A helix running into a short loop and an exposed strand poses a mixed chemical problem: backbone groups need hydrogen-bond partners, small nonpolar patches need covering, and charged side chains beside them are costly to strip of water. Here that surface belongs to a guanylate cyclase domain-containing protein, and the binder is a nanobody. All structures and binding outcomes below are computed predictions rather than measurements.

The target sequence: MNNEMNQTQSSADASATVAFIDLAGFSAIADVHGDASAIAVLEIFESMVREALRGYEPPIKWIGDEAMLSFRDPETAIQALGRLLQACRKEPRLPLTRAGLNHGPVIRRADDLFGSTVNIAARVAALASPGQLLATRPIAEAAAARGILVRDLGAVAVRSVAGEIPLYEIELAPSVDPAWIDPVCKMHAPYASYRRAPPRGPWFCSPGCEEAYRKSPQTYALPR

The starting nanobody, numbered sequentially rather than by an antibody scheme: QVQLVESGGGSVQAGGSLRLSCAASGNISSILAMGWFRQAPGKEREGVAALFISGGSPYYADSVKGRFTVSLDNAKNTVYLQMNSLKPEDTALYYCAAVGKGGDVRAFDPSSYNYWGQGTQVTVSA

Structure prediction before any mutation:
Amino acid sequence: MNNEMNQTQSSADASATVAFIDLAGFSAIADVHGDASAIAVLEIFESMVREALRGYEPPIKWIGDEAMLSFRDPETAIQALGRLLQACRKEPRLPLTRAGLNHGPVIRRADDLFGSTVNIAARVAALASPGQLLATRPIAEAAAARGILVRDLGAVAVRSVAGEIPLYEIELAPSVDPAWIDPVCKMHAPYASYRRAPPRGPWFCSPGCEEAYRKSPQTYALPR
Amino acid sequence: QVQLVESGGGSVQAGGSLRLSCAASGNISSILAMGWFRQAPGKEREGVAALFISGGSPYYADSVKGRFTVSLDNAKNTVYLQMNSLKPEDTALYYCAAVGKGGDVRAFDPSSYNYWGQGTQVTVSA
């Protein structure tokens, strides 16, 4: 038997930084403004993801408005997502994004990725608020080393994982003031607006979002 | 509640080596990250190296990459800075600093750090 020809990959050779990113408020856009508007927003987002990922691996897959992305290491992920999030934050037609990242061993099969690293990334993304990017420690270390602001959120329980995982918020794009986020579609006011006192009630990007909110405030209320 | 004490500074000729130590005491379990900073006369304090205490790779300023190495001895609660191939421009007062858990971190931003040592002088002669 010839063990010198055993070139099968090991879990160490298959490490990746996995990211999940989606549009906060996407289903509300469909509900309030119609499917044509939601598709237009999605097409803008898909185009921005494609452009930011020029020179990187293309998205592994899309599940509705959520992209699953893979990078060879945390530093590469930070570079690409930094470009993406800064561009998205400047695009007035796009609601805020949410993202979650993890780095570790993966199993590659049929152009997809599998394993606990992938599952943890998805669960981390599910914890993100609109405009937030959450990550595990290897990504936070890479970001801090590049001079990016990293906020320690402490250890957090993650579904189906024993114990707690240290979790961090990484500021790849300018922060957003919650008083200036539309509670329906999750778009935000232009940054110039932040110089003014925020409105007494919720800020809305459009009359349609305001009408939807007034008809059913509980639909858009979130526990604090 | 966390005290940091540097040692190991001194004078050395260009091309030489020094090893700085930073011993941490007090509420050590509250530390998220530690770093080394330096301040030359007439200049602003600048970051040199940093690491997260729970592990991971240390990070270095471009001006010291390949010459300086950070290491952690958990048993002694001590962070070391090994400085090789020293140059006259490395002459500075070197500080150890730490940031507590729950804090905001930019690796080389002094305002991120809650705890500071007294500093130890490093002088590199031509």

The nanobody's CDR3 loop holds the target largely through backbone hydrogen bonds, from G102 and G103 to target D152, V105 to V150, and A107 to A144. Binder D104 rests against target L149 and R151, while R106 lies over G147 and L149 and hydrogen-bonds to the G147 backbone. CDR2 faces the helix: F52 touches target E141, A144 and nearby Y168, Y59 covers E141 and A145, and S54 hydrogen-bonds to R137. In CDR1, L32 meets target D152.

Each design is made from and compared with the template, the best sequence so far. Substitutions are always in the nanobody.

The first design, L32→M/D104→W, is predicted to bind far more weakly. It lengthens the side chain beside target D152 and puts a large indole where aspartate meets L149 and R151. Crowding is plausible, but the complex cannot be modelled reliably, so the new contacts are unknown. The starting sequence remains the template.

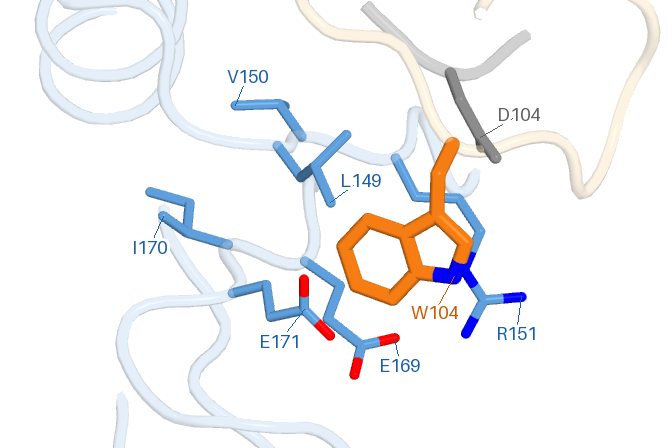
D104→W near target L149, V150 and R151, with the old side chain gray, the new one orange and target residues blue. The close-ups each come from a single predicted structure, whose polar contacts are dashed; the discussion ignores those that don't recur across predictions.

With G56→K/Y59→F, predicted binding is much weaker, and the template stands. A glycine grazing target E141 becomes a long cation, and the ring over E141 and A145 loses its hydroxyl. No dependable structure emerges to show which change matters.

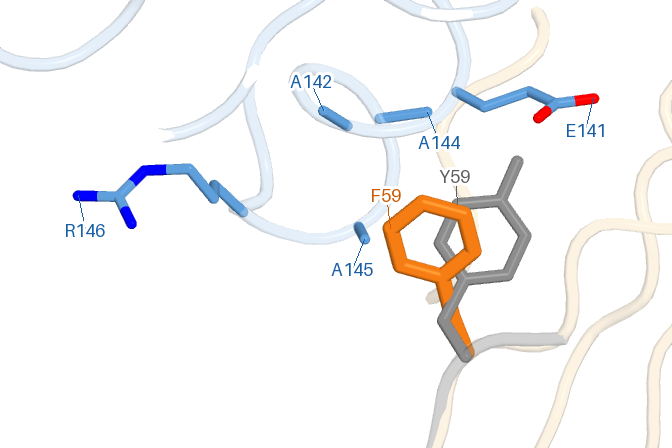
Y59→F, laid onto the template's pose, beside target E141, A142 and A145.

Y59→L/V105→L is predicted to bind about as tightly as the template, which is kept. L59 still covers target E141 and A145, and L105 retains the backbone bond to V150. Elsewhere, binder S57 gains a backbone hydrogen bond to E141, while F52 loses touch with A144. An aromatic ring at 59 thus appears dispensable, at least in this pairing.

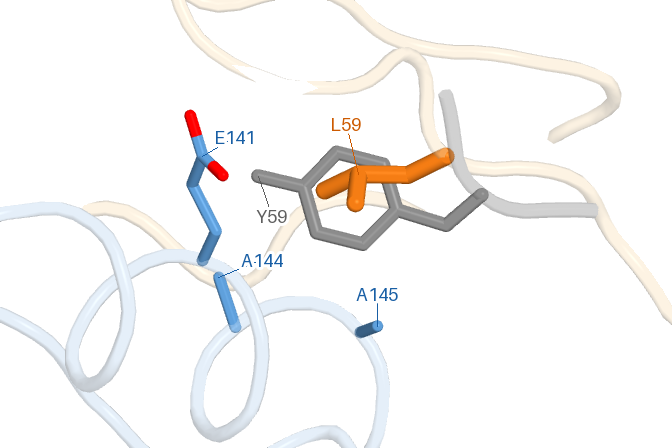
Y59→L beside target E141, A144 and A145.

The design F52→N/G55→V/G56→S is predicted to bind far more weakly and is dropped. A small polar amide replaces the ring against target E141, A144 and Y168, and the glycines skirting E141 acquire side chains. Lost nonpolar contact or a restricted turn could be responsible, though the nanobody's placement is too uncertain to tell.

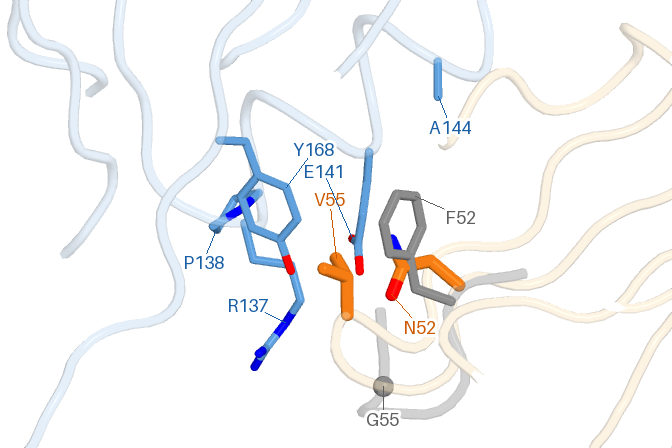
F52→N and G55→V, overlaid on the template's pose, near target R137, E141, A144 and Y168.

For G55→V/S57→Q, the prediction is again much weaker binding, leaving the template unchanged. Both original residues only brush target E141, and the variant has no trustworthy bound structure. Valine at 55 is shared with the previous design, suggesting that a branched side chain suits this turn poorly, but neither design isolates it.

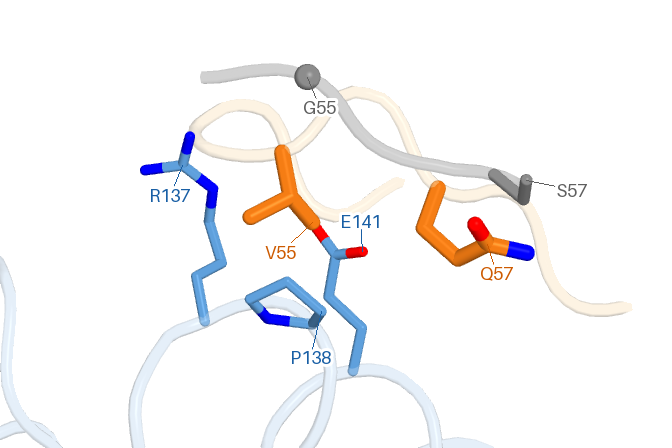
G55→V and S57→Q, placed on the template's pose, near target R137, P138 and E141.

L32→T/V105→F is also expected to bind far more weakly and is set aside. Threonine offers target D152 a shorter, more polar neighbour, while phenylalanine adds a rigid ring where the binder's backbone pairs with V150. Such pairing needs a close approach, which the ring might obstruct; there is no reliable model to confirm this.

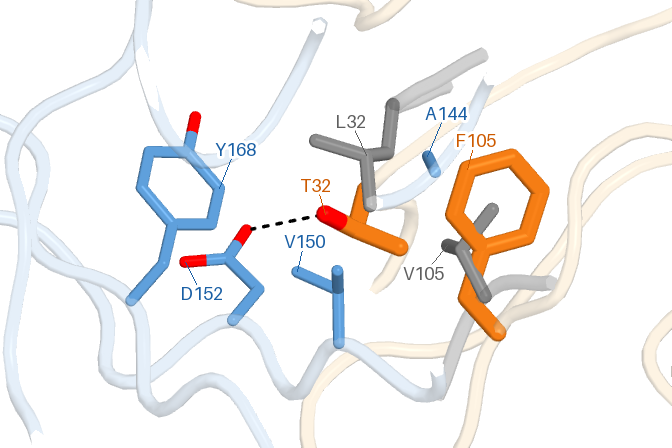
V105→F and L32→T among target A144, V150, D152 and Y168.

Much weaker binding is predicted for L32→V/D104→E, so the template holds. The side chain beside target D152 shrinks, the acid beside L149 and R151 lengthens, and the bound arrangement becomes uncertain. Every replacement of L32 so far accompanies a large loss, hinting that leucine's shape matters, although each comes with another substitution.

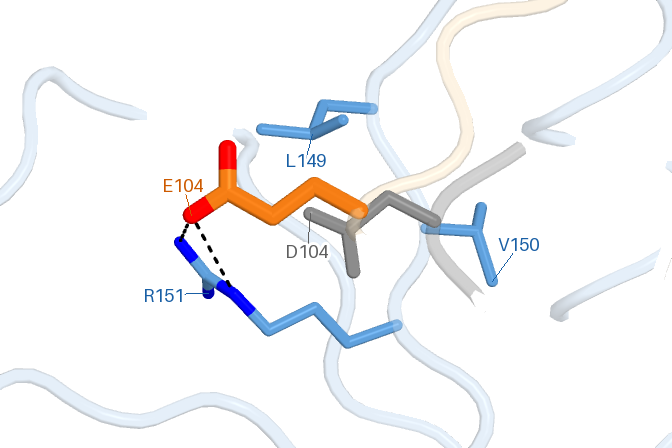
D104→E beside target L149, V150 and R151.

Carrying F52→W/R106→A, the nanobody is predicted to bind far more weakly, and neither substitution is kept. Tryptophan enlarges the ring against the target helix, while alanine removes the long side chain that lies over target G147 and L149. Either crowding or lost contact could explain why no convincing complex forms in the model.

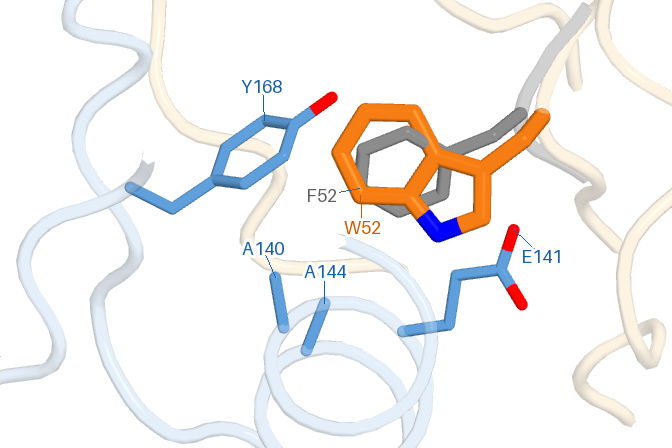
F52→W, superimposed on the template's pose, near target E141, A144 and Y168.

G103→N/D104→E is predicted to bind more weakly and is not adopted. N103 keeps the backbone bond to target D152, and E104 stays against L149 and R151 while adding a salt bridge to R151. These contacts do not explain the loss. In general, an exposed salt bridge may barely repay the cost of displacing water and ordering flexible side chains.

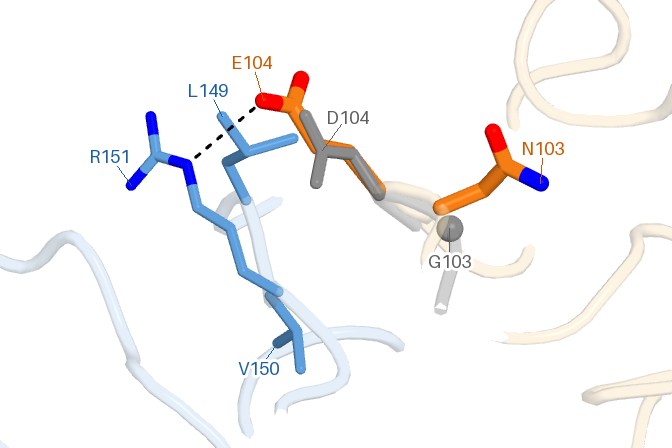
D104→E and G103→N alongside target L149, V150 and R151.

At the same positions, G103→E/D104→I gives far weaker predicted binding, and the template stays. An acid now occupies the position that pairs with acidic target D152, and a branched hydrocarbon replaces the aspartate beside R151. Charge repulsion is a reasonable guess, but the model leaves the new contacts unresolved.

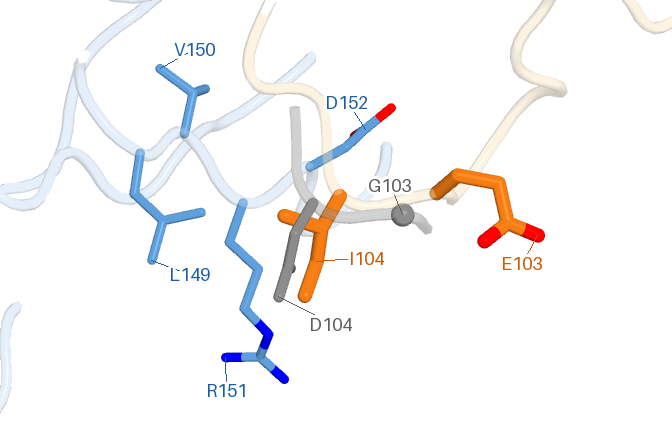
D104→I and G103→E alongside target L149, R151 and D152.

G103→S/D104→S/V105→I is predicted to bind more tightly and becomes the template. S103 and I105 preserve the backbone bonds to target D152 and V150, while S104 keeps L149 and releases R151. In CDR2, Y59 gains a hydrogen bond to the target A142 backbone, and S54 loses one to R137. Small neutral serines and a slightly larger branched residue may suit the strand pairing, but no single substitution can take the credit.

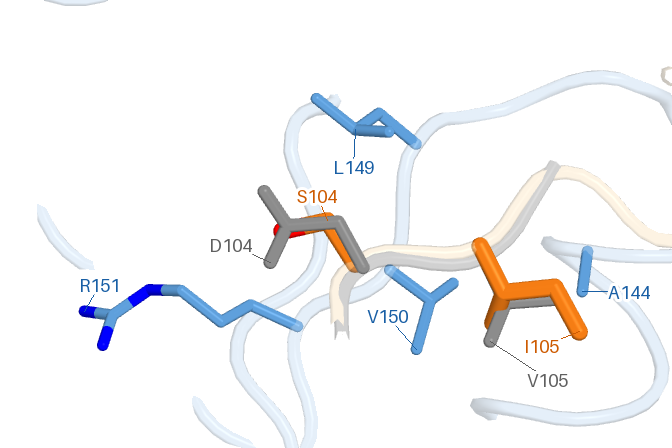
V105→I and D104→S with target A144, L149, V150 and R151.

Adding G56→K/P58→T yields a design predicted to bind far more tightly, and it becomes the new template. Neither new residue makes a lasting target contact, whereas G56 lightly touches R137 and E141 in the previous template. The gains lie elsewhere: binder S57 hydrogen-bonds to E141, F108 meets A145, and S54 rests against R137 in place of a backbone hydrogen bond to it. Y59 loses its bond to A142.

The pair may therefore act by reshaping CDR2. G56→K also appears in the much weaker design with Y59→F, so lysine here is no guarantee of improvement; its partner substitution or the surrounding sequence must matter.

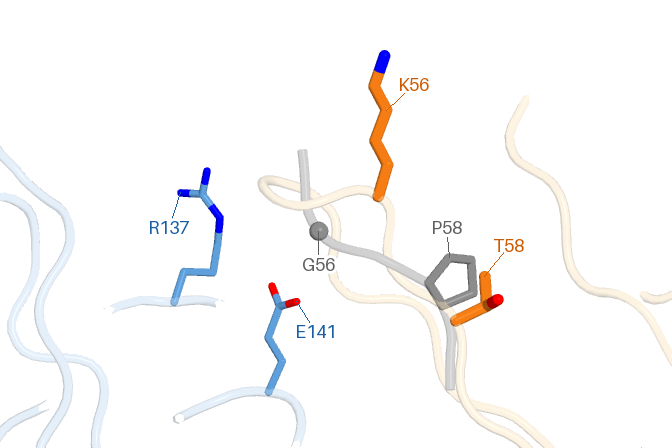
G56→K and P58→T with target R137 and E141.

S54→Q/R106→H is predicted to bind much more weakly than this template and is discarded. Glutamine adds bulk beside target R137, and histidine has less reach toward G147 and L149 than arginine and is usually uncharged. Losing that reach is a possible cause, but the nanobody cannot be placed with confidence.

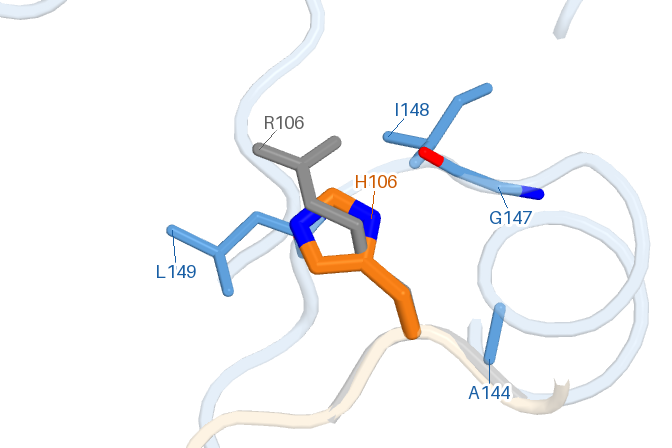
R106→H near target G147, I148 and L149.

With I105→V/R106→N, binding is again computed to be far weaker, and the template is retained. No credible complex is available to inspect. However, valine supports the backbone bond to target V150 in the starting design, so suspicion falls mainly on asparagine, which may be too short to reproduce arginine's contacts with G147 and L149.

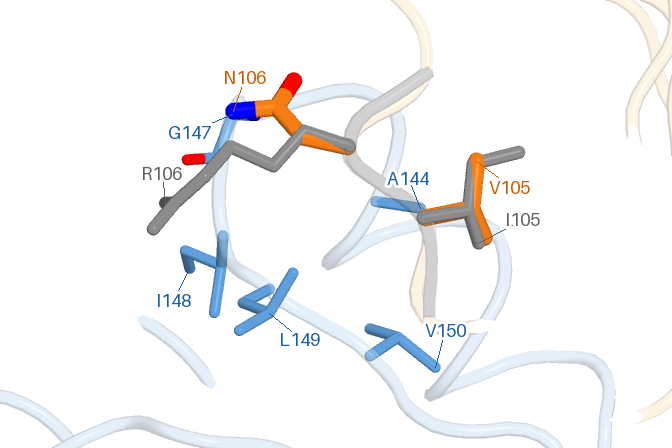
R106→N and I105→V near target G147, L149 and V150.

G55→S/A107→L is predicted to bind more tightly, and both substitutions enter the template. S55 turns a glancing contact with target E141 into a hydrogen bond. L107 keeps the backbone bond and contact with A144 and extends onto A145. Meanwhile, binder F52, S54 and Y59 lose contact with A144, R137 and A142, respectively. A small hydroxyl beside an acid and a hydrocarbon over alanines are both sensible matches, and either may drive the gain.

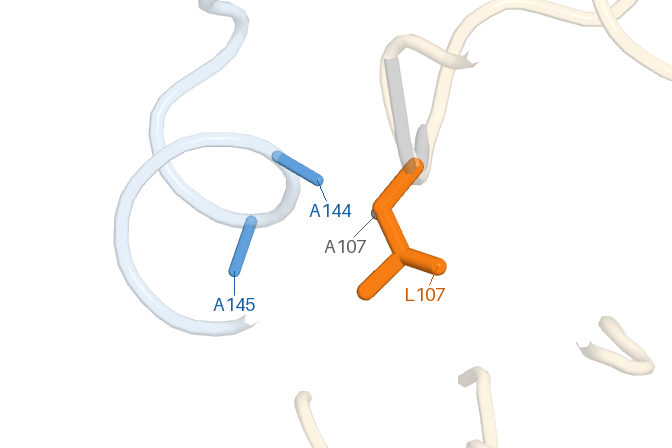
A107→L against target A144 and A145.

This design is the best overall. It carries G55→S/G56→K/P58→T/G103→S/D104→S/V105→I/A107→L, has a confidently modelled interface, and is predicted to bind far more tightly than the start.

Its sequence: QVQLVESGGGSVQAGGSLRLSCAASGNISSILAMGWFRQAPGKEREGVAALFISSKSTYYADSVKGRFTVSLDNAKNTVYLQMNSLKPEDTALYYCAAVGKGSSIRLFDPSSYNYWGQGTQVTVSA

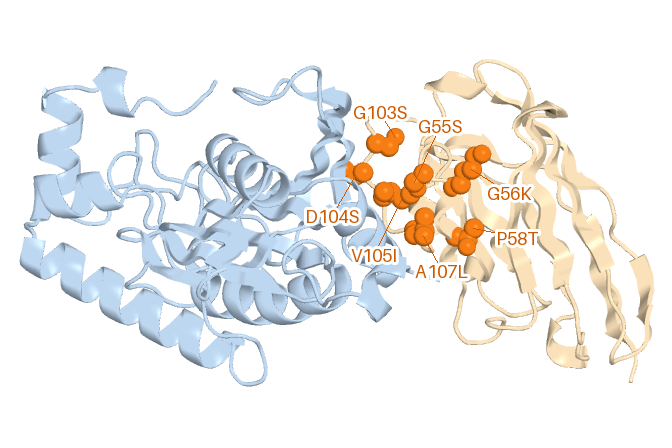
The whole final complex, with the target pale blue, the nanobody pale orange and side chains that differ from the start as orange spheres.

For this target, the predictions favor a CDR3 whose backbone pairs with target D152, V150 and A144. The best combination has small neutral residues at binder 103 and 104, aliphatic side chains at 105 and 107, and arginine at 106 reaching target G147 and L149. In CDR2, they favor surrounding target E141 with small hydrogen-bond donors at 55 and 57, phenylalanine at 52, and tyrosine or perhaps leucine at 59, supported by the K56 and T58 pair away from direct contact.

The predictions disfavor designs that replace binder L32, F52 or R106, put valine at 55 or phenylalanine at 105, or bring larger side chains to 103 and 104, even when a salt bridge results. Because these substitutions always come in combination, each warning is a pattern to test rather than an isolated effect.